Side-chain edits in a minibinder against uracil phosphoribosyltransferase

The target is uracil phosphoribosyltransferase from Mycoplasmatota.

Target sequence: MEIRVTHPLIASEISKIRQRTTLIDFRASIRKISTLLAFSVLEKLTTEEFQSISVLDEKFSGKKITNQVVFVPILRAGFGMVEPFLDLLPDSKVAPIGLKRNLDLSIQNYFQDLPSPESNSVAIILDPILATGNSLVSAIDLLVEKGFRKIMVATILTVQQGLDKIKEKYPEIPLFFCQKDTKLNNKGYIIPGIGDAGDRFFGD

Starting binder: MSDKEKIEKFIKQLREVFGEDDYEVRLFAIYMRRRVSGKDFPKSLKEFYESNKGFFDFLFEKKKDYEVVFEDGELKVRRKK

This is the structural model for those sequences.
């Protein structure tokens, strides 16, 4: 399920980071985009009614979020997206996945420490770039194997090839993205793209 | 010293070595503070470290002159050689 997140500020900030930037400006732009992306992604959360008493001792009918949210940043670049989500849901768990492409182009899982899900658990994968989709399919595979039933993907920049790769195996998973670019080059980079998000976050 | 206290001590050491605003240290702090407080954290920080060496190697790979080790019941960062 493809869900494009549109906003004038997102469009403006993506345009900025297509260009050369300082580390500070790149990180600031990703933070702004991720904040706006979080509003759309977190709209998928569920609520239930509850009854309580206000600070004026008046009864009211309120709503509370029922999900246990787990943010799953794909290291390293995906961690740059996590703080805006945590600002909105500070009690959420954070369970990074470390993936590396081997010389033979297979995906190696360097690190995972996934919690056991509850029936109301929602895993939200964070990765600024969805290029071939291979890394995210591997990440989703790990979450499914761990027992997660509700999984969402939040990404900033993608191409149709990457979206199709995930939908081929997981057609029901919501795939949020801000901008769909034209294609991949022969090195697997999104074109026109923003370069290597990991390098730009960490000054490599 | 509790595992939580050991993690805070290690974060302070990382900030002294790499700076208060180092991004890898920030990511480590955000993750580890939540993880060490979880009910499902391993019985010891040693057990966590040994099972997750890849996380430390991956997160700090850019800091080529330094290594992270577990010695004397604590996480430590030191210059290689």
């Amino acid at each position: 399920m493809e869900i494009r997140v549109t906003h004038p500020l997102i469009a403006s900030e993506i345009s900025k980071i297509r260009q050369r930037t300082t580390l500070i400006d790149f990180r600031a732009s990703i933070r702004k985009i991720s904040t706006l992306l979080a509003f759309s992604v977190l709209e998928k959360l569920t609520t239930e009614e509850f009854q309580s008493i206000s600070v004026l001792d008046e009864k009211f009918s309120g709503k509370k979020i029922t999900n246990q949210v787990v943010f799953v940043p794909i290291l390293r670049a995906g961690f740059g997206m996590v703080e805006p989500f945590l600002d909105l849901l500070p009690d959420s768990k954070v369970a990074p996945i470390g993936l590396k492409r081997n010389l033979d182009l297979s995906i190696q899982n360097y690190f995972q420490d996934l919690p056991s899900p509850e029936s109301n658990s929602v895993a939200i994968i964070l990765d600024p770039i969805l290029a071939t989709g291979n890394s995210l399919v591997s990440a989703i595979d790990l979450l499914v194997e761990k027992g997660f039933r509700k999984i969402m993907v939040a990404t900033i920049l993608t191409v149709q090839q990457g979206l199709d790769k995930i939908k081929e195996k997981y057609p029901e998973i919501p795939l949020f993205f801000c901008q769909k670019d034209t294609k991949l080059n022969n090195k697997g980079y999104i074109i026109p793209g923003i370069g290597d998000a990991g390098d730009r976050f960490f000054g490599d | 010293m509790s595992d939580k206290e050991k993690i805070e001590k290690f974060i302070k050491q990382l900030r002294e070595v790499f700076g208060e605003d180092d991004y890898e240290v920030r990511l480590f702090a955000i993750y580890m503070r939540r993880r060490v407080s979880g009910k499902d954290f391993p019985k010891s920080l040693k057990e966590f470290y040994e099972s997750n060496k890849g996380f430390f190697d991956f997160l700090f790979e850019k800091k080529k002159d330094y290594e992270v080790v577990f010695e004397d019941g604590e996480l430590k960062v030191r210059r290689k050689k």

All structures and effects on binding described here come from computer predictions, and none has been measured.

The first trial combines R34E, F55A and E61L, and comes out far behind in the prediction. In the starting design, R34 on the binder's second helix rests against target L86, F55 on its third helix covers target L75 and F111, and E61 has no steady partner. The variant cannot be placed reliably. Losing the phenyl ring is a plausible cause, though the charge reversal at 34 may also matter.

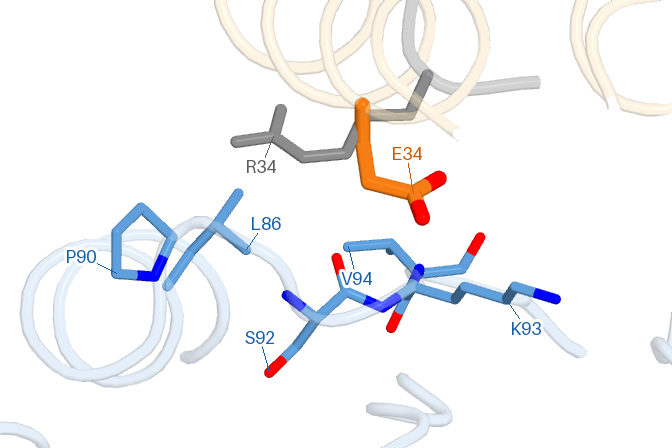
R34E near target L86, P90 and S92, with the old side chain gray, the new one orange and target residues blue. Dashes in these pictures mark polar contacts in a single prediction; only those that persist from model to model count as bonds in the text.

G54V, on the third helix, is predicted to bind worse than the parent, still the starting design. Glycine only grazes target Y110 and F111. Valine leans on Y110, but binder Y31 loses F111, suggesting that the added bulk disturbs the fit nearby.

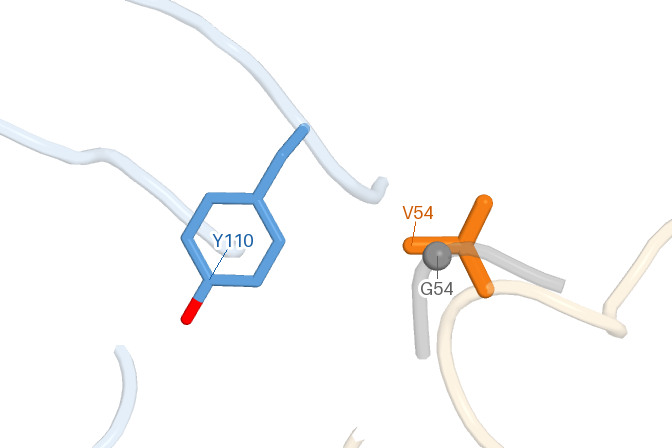
G54V beside target Y110.

With M32F, F58Y and L75I, the binder is less likely to bind, by the model. Binder positions 32 and 75 have no steady contact before or after, and tyrosine keeps F58's partners, target L75, R76 and Y110. Elsewhere contacts form with target E83 and E118, while binder Y23 leaves target F202 and binder I30 leaves target F79. Those hydrophobic losses may outweigh the gains, but no single edit can be blamed.

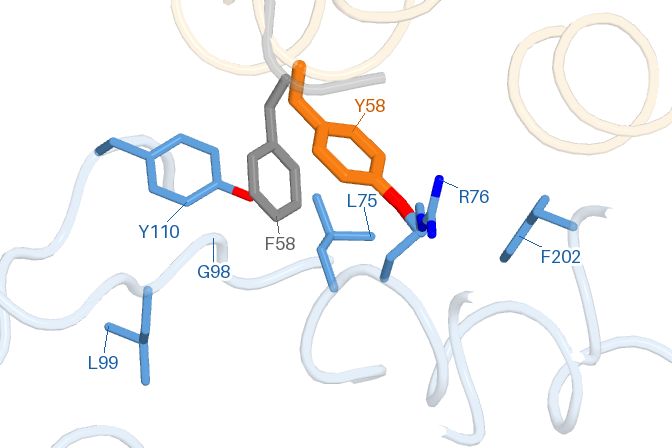
F58Y among target L75, R76 and Y110.

F58H leaves the prediction about level. The smaller, more polar ring keeps target Y110 and gives up L75 and R76, while binder K62 reaches target D204. The parent stays.

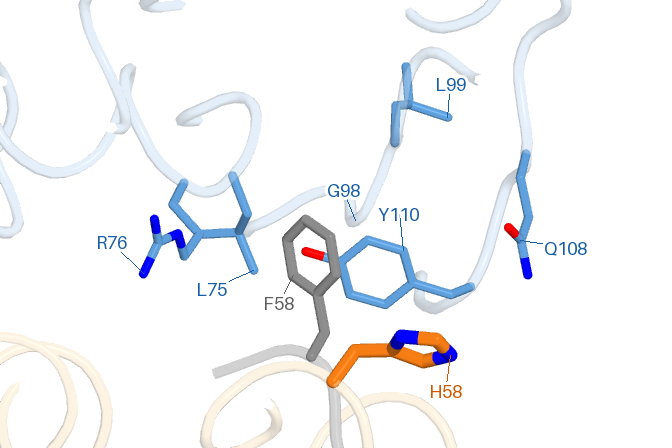
F58H near target L75, R76 and Y110.

R26A with I30R is predicted to destabilize the complex severely. On the second helix, R26 forms a salt bridge with target E83, despite lying near target R31, and I30 sits against target F79 and E83. No dependable arrangement emerges for the variant, which both removes the bridge and puts a charge beside an aromatic ring.

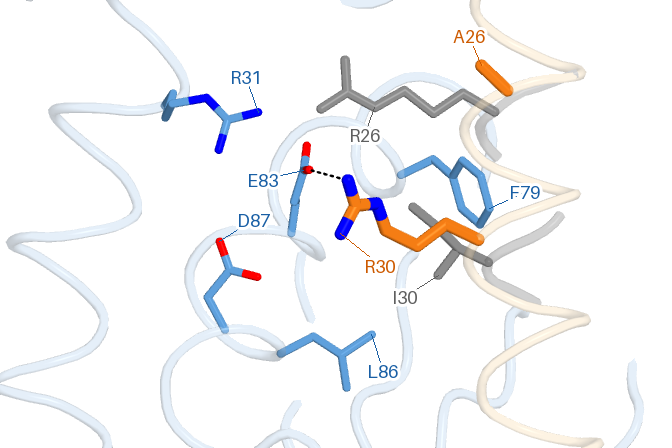
R26A and I30R near target R31, F79 and E83.

The trio Y23N, R35E and F48E falls far behind in the prediction. Y23 lies against target R27, F201 and F202, R35 pairs with target D113, and F48 just brushes that aspartate. The model finds no convincing complex. Two new carboxylates near D113 would be expected to repel it, although the change at 23 may contribute.

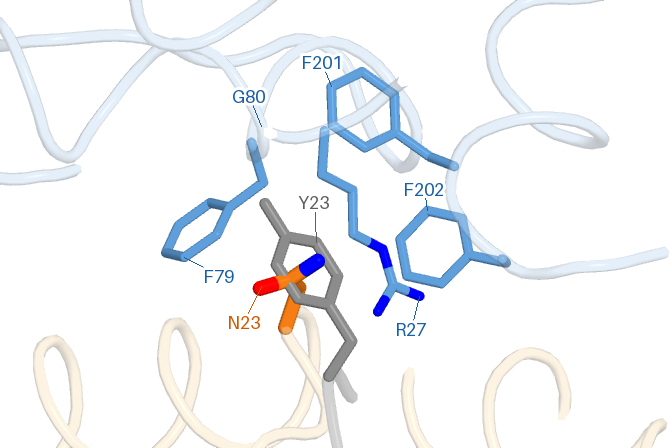
Y23N, laid onto the parent's pose, near target R27, F201 and F202.

L27I makes no real difference to predicted binding and is not kept. Both isomers contact target F79 and F202, so this hydrophobic site on the second helix seems to tolerate either branching pattern.

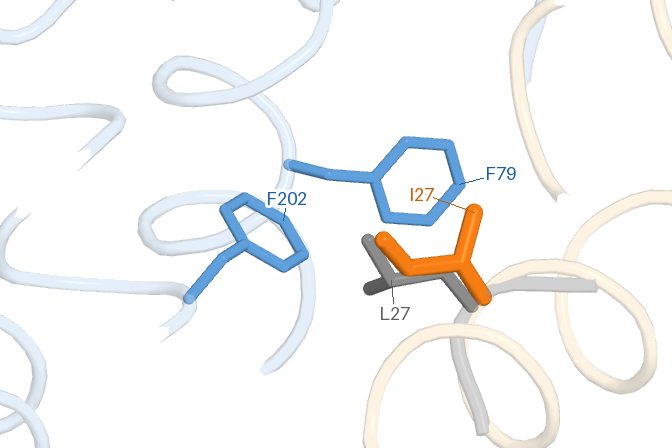
L27I against target F79 and F202.

Y23A together with Y31L is far less likely to bind, by the model, and its placement is uncertain. Alanine gives up most of the reach toward target R27, F201 and F202. Y31 lies against target P96 and F111 and hydrogen bonds to D113, a bond that leucine's side chain cannot make. Either loss could be responsible.

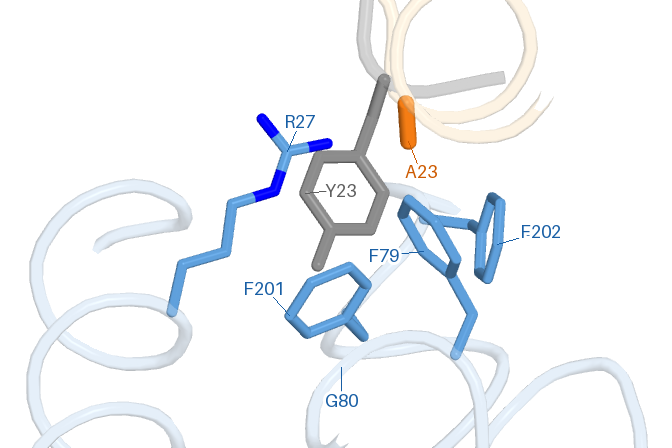
Y23A near target R27, F201 and F202.

Pairing R35M with G54V is predicted to bind much worse, leaving no trustworthy complex to inspect. The valine already came out behind alone, by a smaller margin. The further drop plausibly reflects methionine's inability to replace the salt bridge from R35 to target D113.

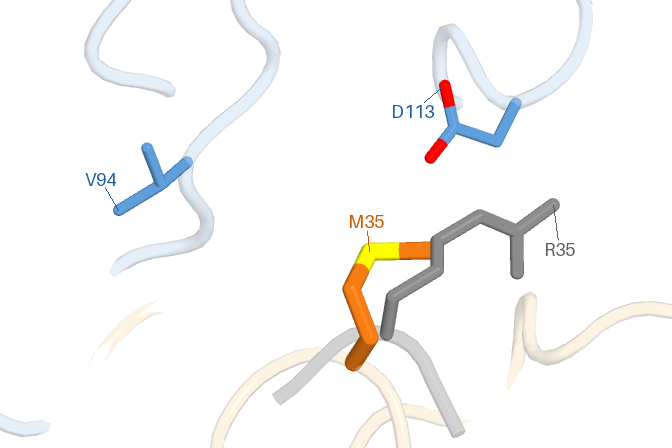
R35M near target V94 and D113.

I30L comes out behind the parent in the prediction. The side chain keeps target E83 but trades F79 for L86, and binder Y31 picks up target V94. In this setting, the new contacts apparently do not make up for leaving F79.

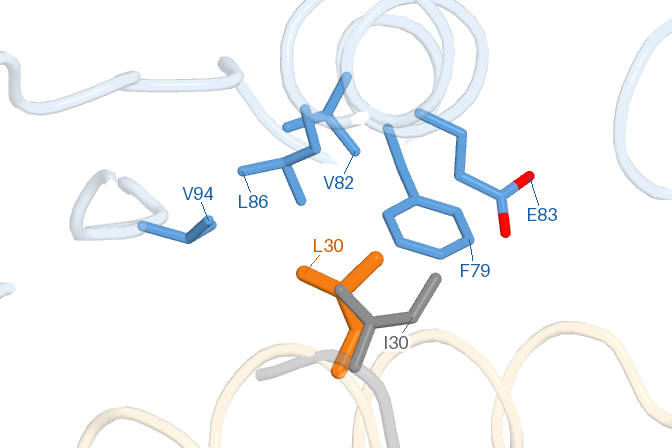
I30L among target F79, E83 and L86.

The model rates E24Y, R35L and E61I together as far less likely to bind. E24 rests on target F202, and E61 has no steady contact. With no credible placement the causes cannot be separated, but once again an edit removes the positive charge facing target D113.

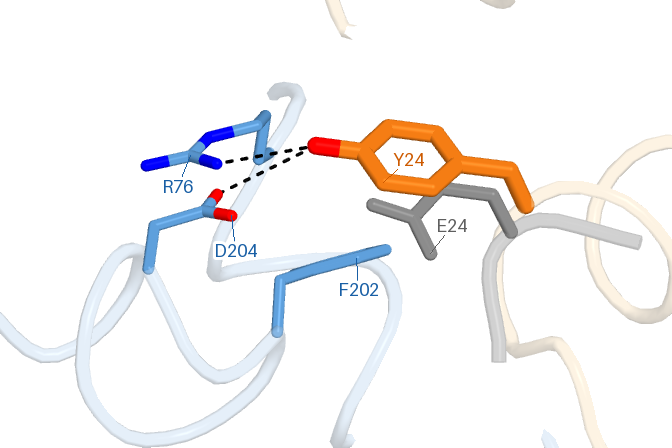
E24Y near target R76, F202 and D204.

R26N, I30V and D40W are predicted to destabilize the complex greatly. Asparagine cannot keep the salt bridge to target E83, valine offers F79 less surface, and tryptophan adds bulk at a loop position that only skims target P115. These remain suspicions, since the model cannot settle the variant on the target.

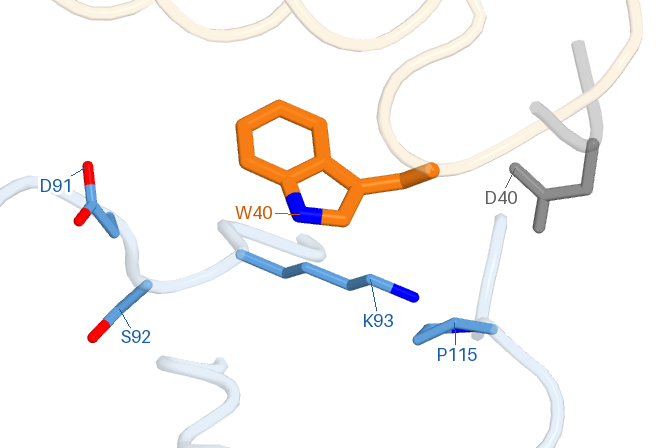
D40W, laid onto the parent's pose, near target K93 and P115.

L27D with E61D lands far behind in the prediction, with no reliable binding geometry. Position 61 has no steady partner to lose, so the likelier cause is aspartate at 27, a charge where leucine met target F79 and F202.

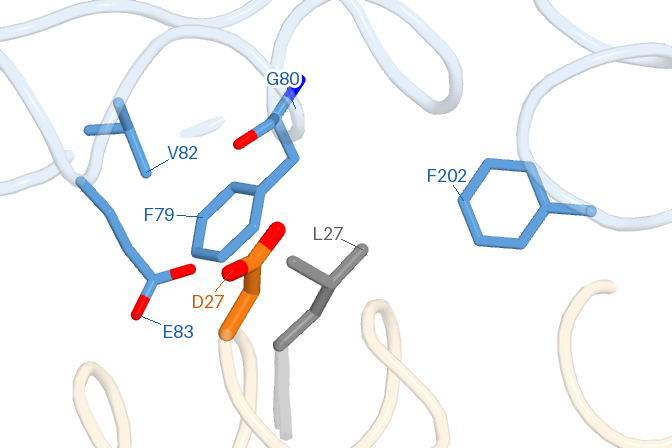
L27D, laid onto the parent's pose, near target F79, E83 and F202.

Y23E with F28Y, both on the second helix, is predicted to bind better and becomes the parent. Glutamate keeps the tyrosine's contacts with target R27, F201 and F202. Its charge may suit R27, although it also comes close to target E83. Y28 reaches target F79, whereas F28 had no steady contact. Meanwhile binder I30 leaves F79, binder L27 gains target E83, and binder E61 forms a salt bridge with target K100. The credit belongs to the pair.

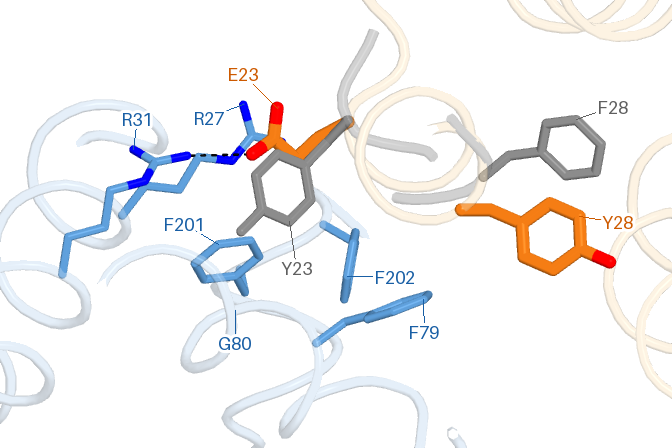
Y23E and F28Y near target R27, F79, F201 and F202.

F58H, tried on this new parent, comes out ahead in the prediction and is carried forward. Here phenylalanine touches target R76 and Y110, already without L75, and histidine keeps both. Binder E24 also meets R76. Earlier, the same edit shed contacts and made no difference, so the benefit of a more polar ring seems to depend on its surroundings.

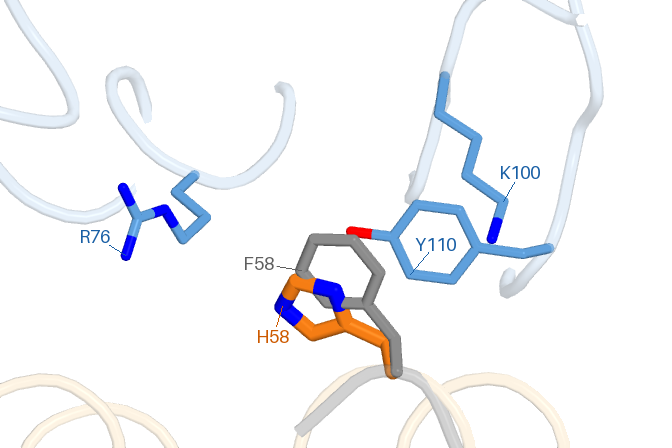
F58H beside target R76 and Y110.

R35K with N52M is predicted to bind about as well as the parent, and neither edit is kept. Lysine preserves the salt bridge to target D113, though with less packing, and methionine on the third helix touches target F111 as asparagine did. Binder Y28, whose contact with target F79 has lapsed in the parent, regains it, joined by Y31. Binder H58 hydrogen bonds to target Y110, and E24 leaves target R76. Set beside the earlier edits at 35, this suggests that positive charge is what matters there.

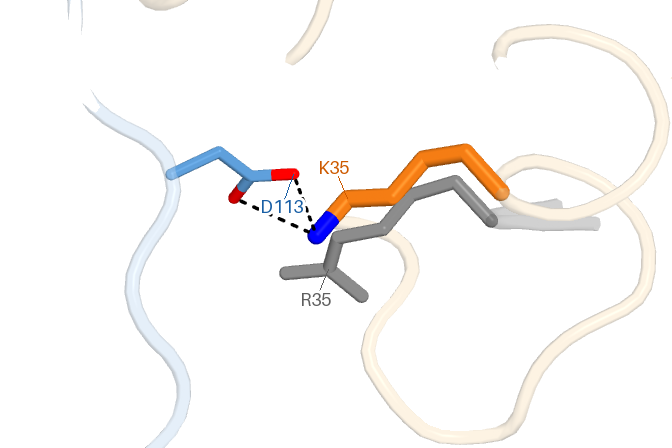
R35K facing target D113.

The combination I30L, F48W and F55L is predicted to stabilize the complex and is kept. L30 holds target E83 and adds L86, W48 lightly touches target D113, and L55 retains target F111 while releasing L75. Binder Y28 and Y31 both gain target F79, while E24's packing against target R76 goes and binder K62 comes near that like charge. I30L came out behind earlier, but in this parent isoleucine has no F79 contact to lose. That may explain the difference, though none of the three edits is isolated here.

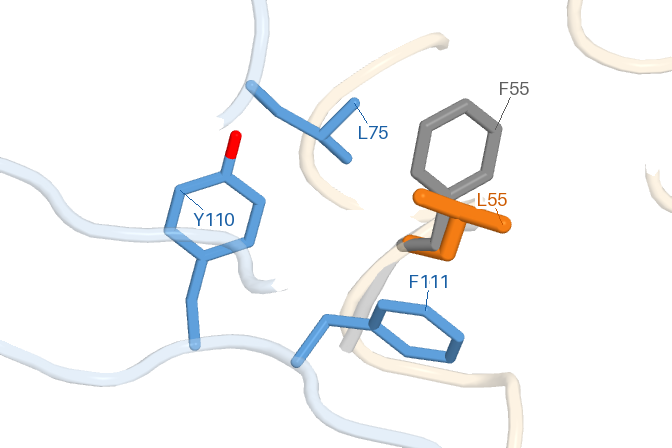
F55L near target L75, Y110 and F111.

This last design is the best overall. It carries Y23E, F28Y, I30L, F48W, F55L and F58H, has a confidently modelled interface, and is predicted to bind far better than the start.

Final binder: MSDKEKIEKFIKQLREVFGEDDEEVRLYALYMRRRVSGKDFPKSLKEWYESNKGLFDHLFEKKKDYEVVFEDGELKVRRKK

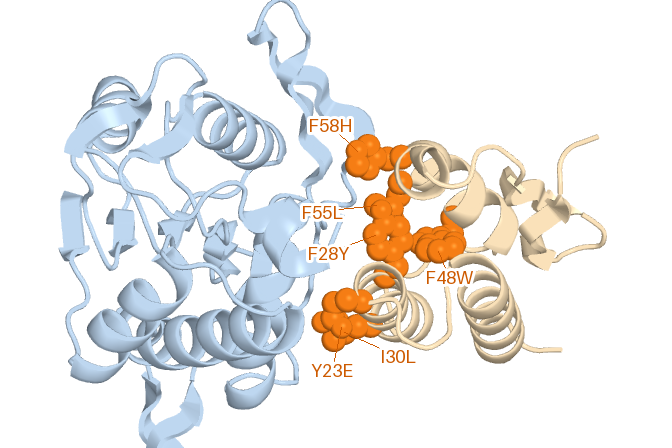
The final complex, with the target pale blue, the binder pale orange and side chains that differ from the start as orange spheres.

The predictions favor a binder whose second helix covers the target's aromatic residues, with charged partners alongside. Position 27 suits leucine or isoleucine against target F79 and F202. Tyrosines at 28 and 31 share F79, and Y31 also reaches target P96, F111 and D113. Glutamate fits at 23, beside target R27, at least together with Y28. Position 35 wants arginine or lysine for target D113, and R26 is best left paired with target E83. Leucine at 30 and arginine at 34 meet target L86, with R34 also hydrogen bonding to the backbone of target P90 and S92.

On the third helix, the model favors a sizeable hydrophobic residue at 55 against target F111, glycine over valine at 54, and histidine at 58 against target R76 and Y110. In the final model, binder E24, D40, E61 and K62 form salt bridges with target R76, K93, K100 and D204, respectively, though no trial isolates their value.

The changes to avoid, on evidence mostly from combined edits, are charge at 27 or 30, loss of the positive charge at 26, 34 or 35, alanine at 23 or 55, and loss of the tyrosine at 31. Positions 30 and 58 show that an edit's predicted worth can change along with its neighbors.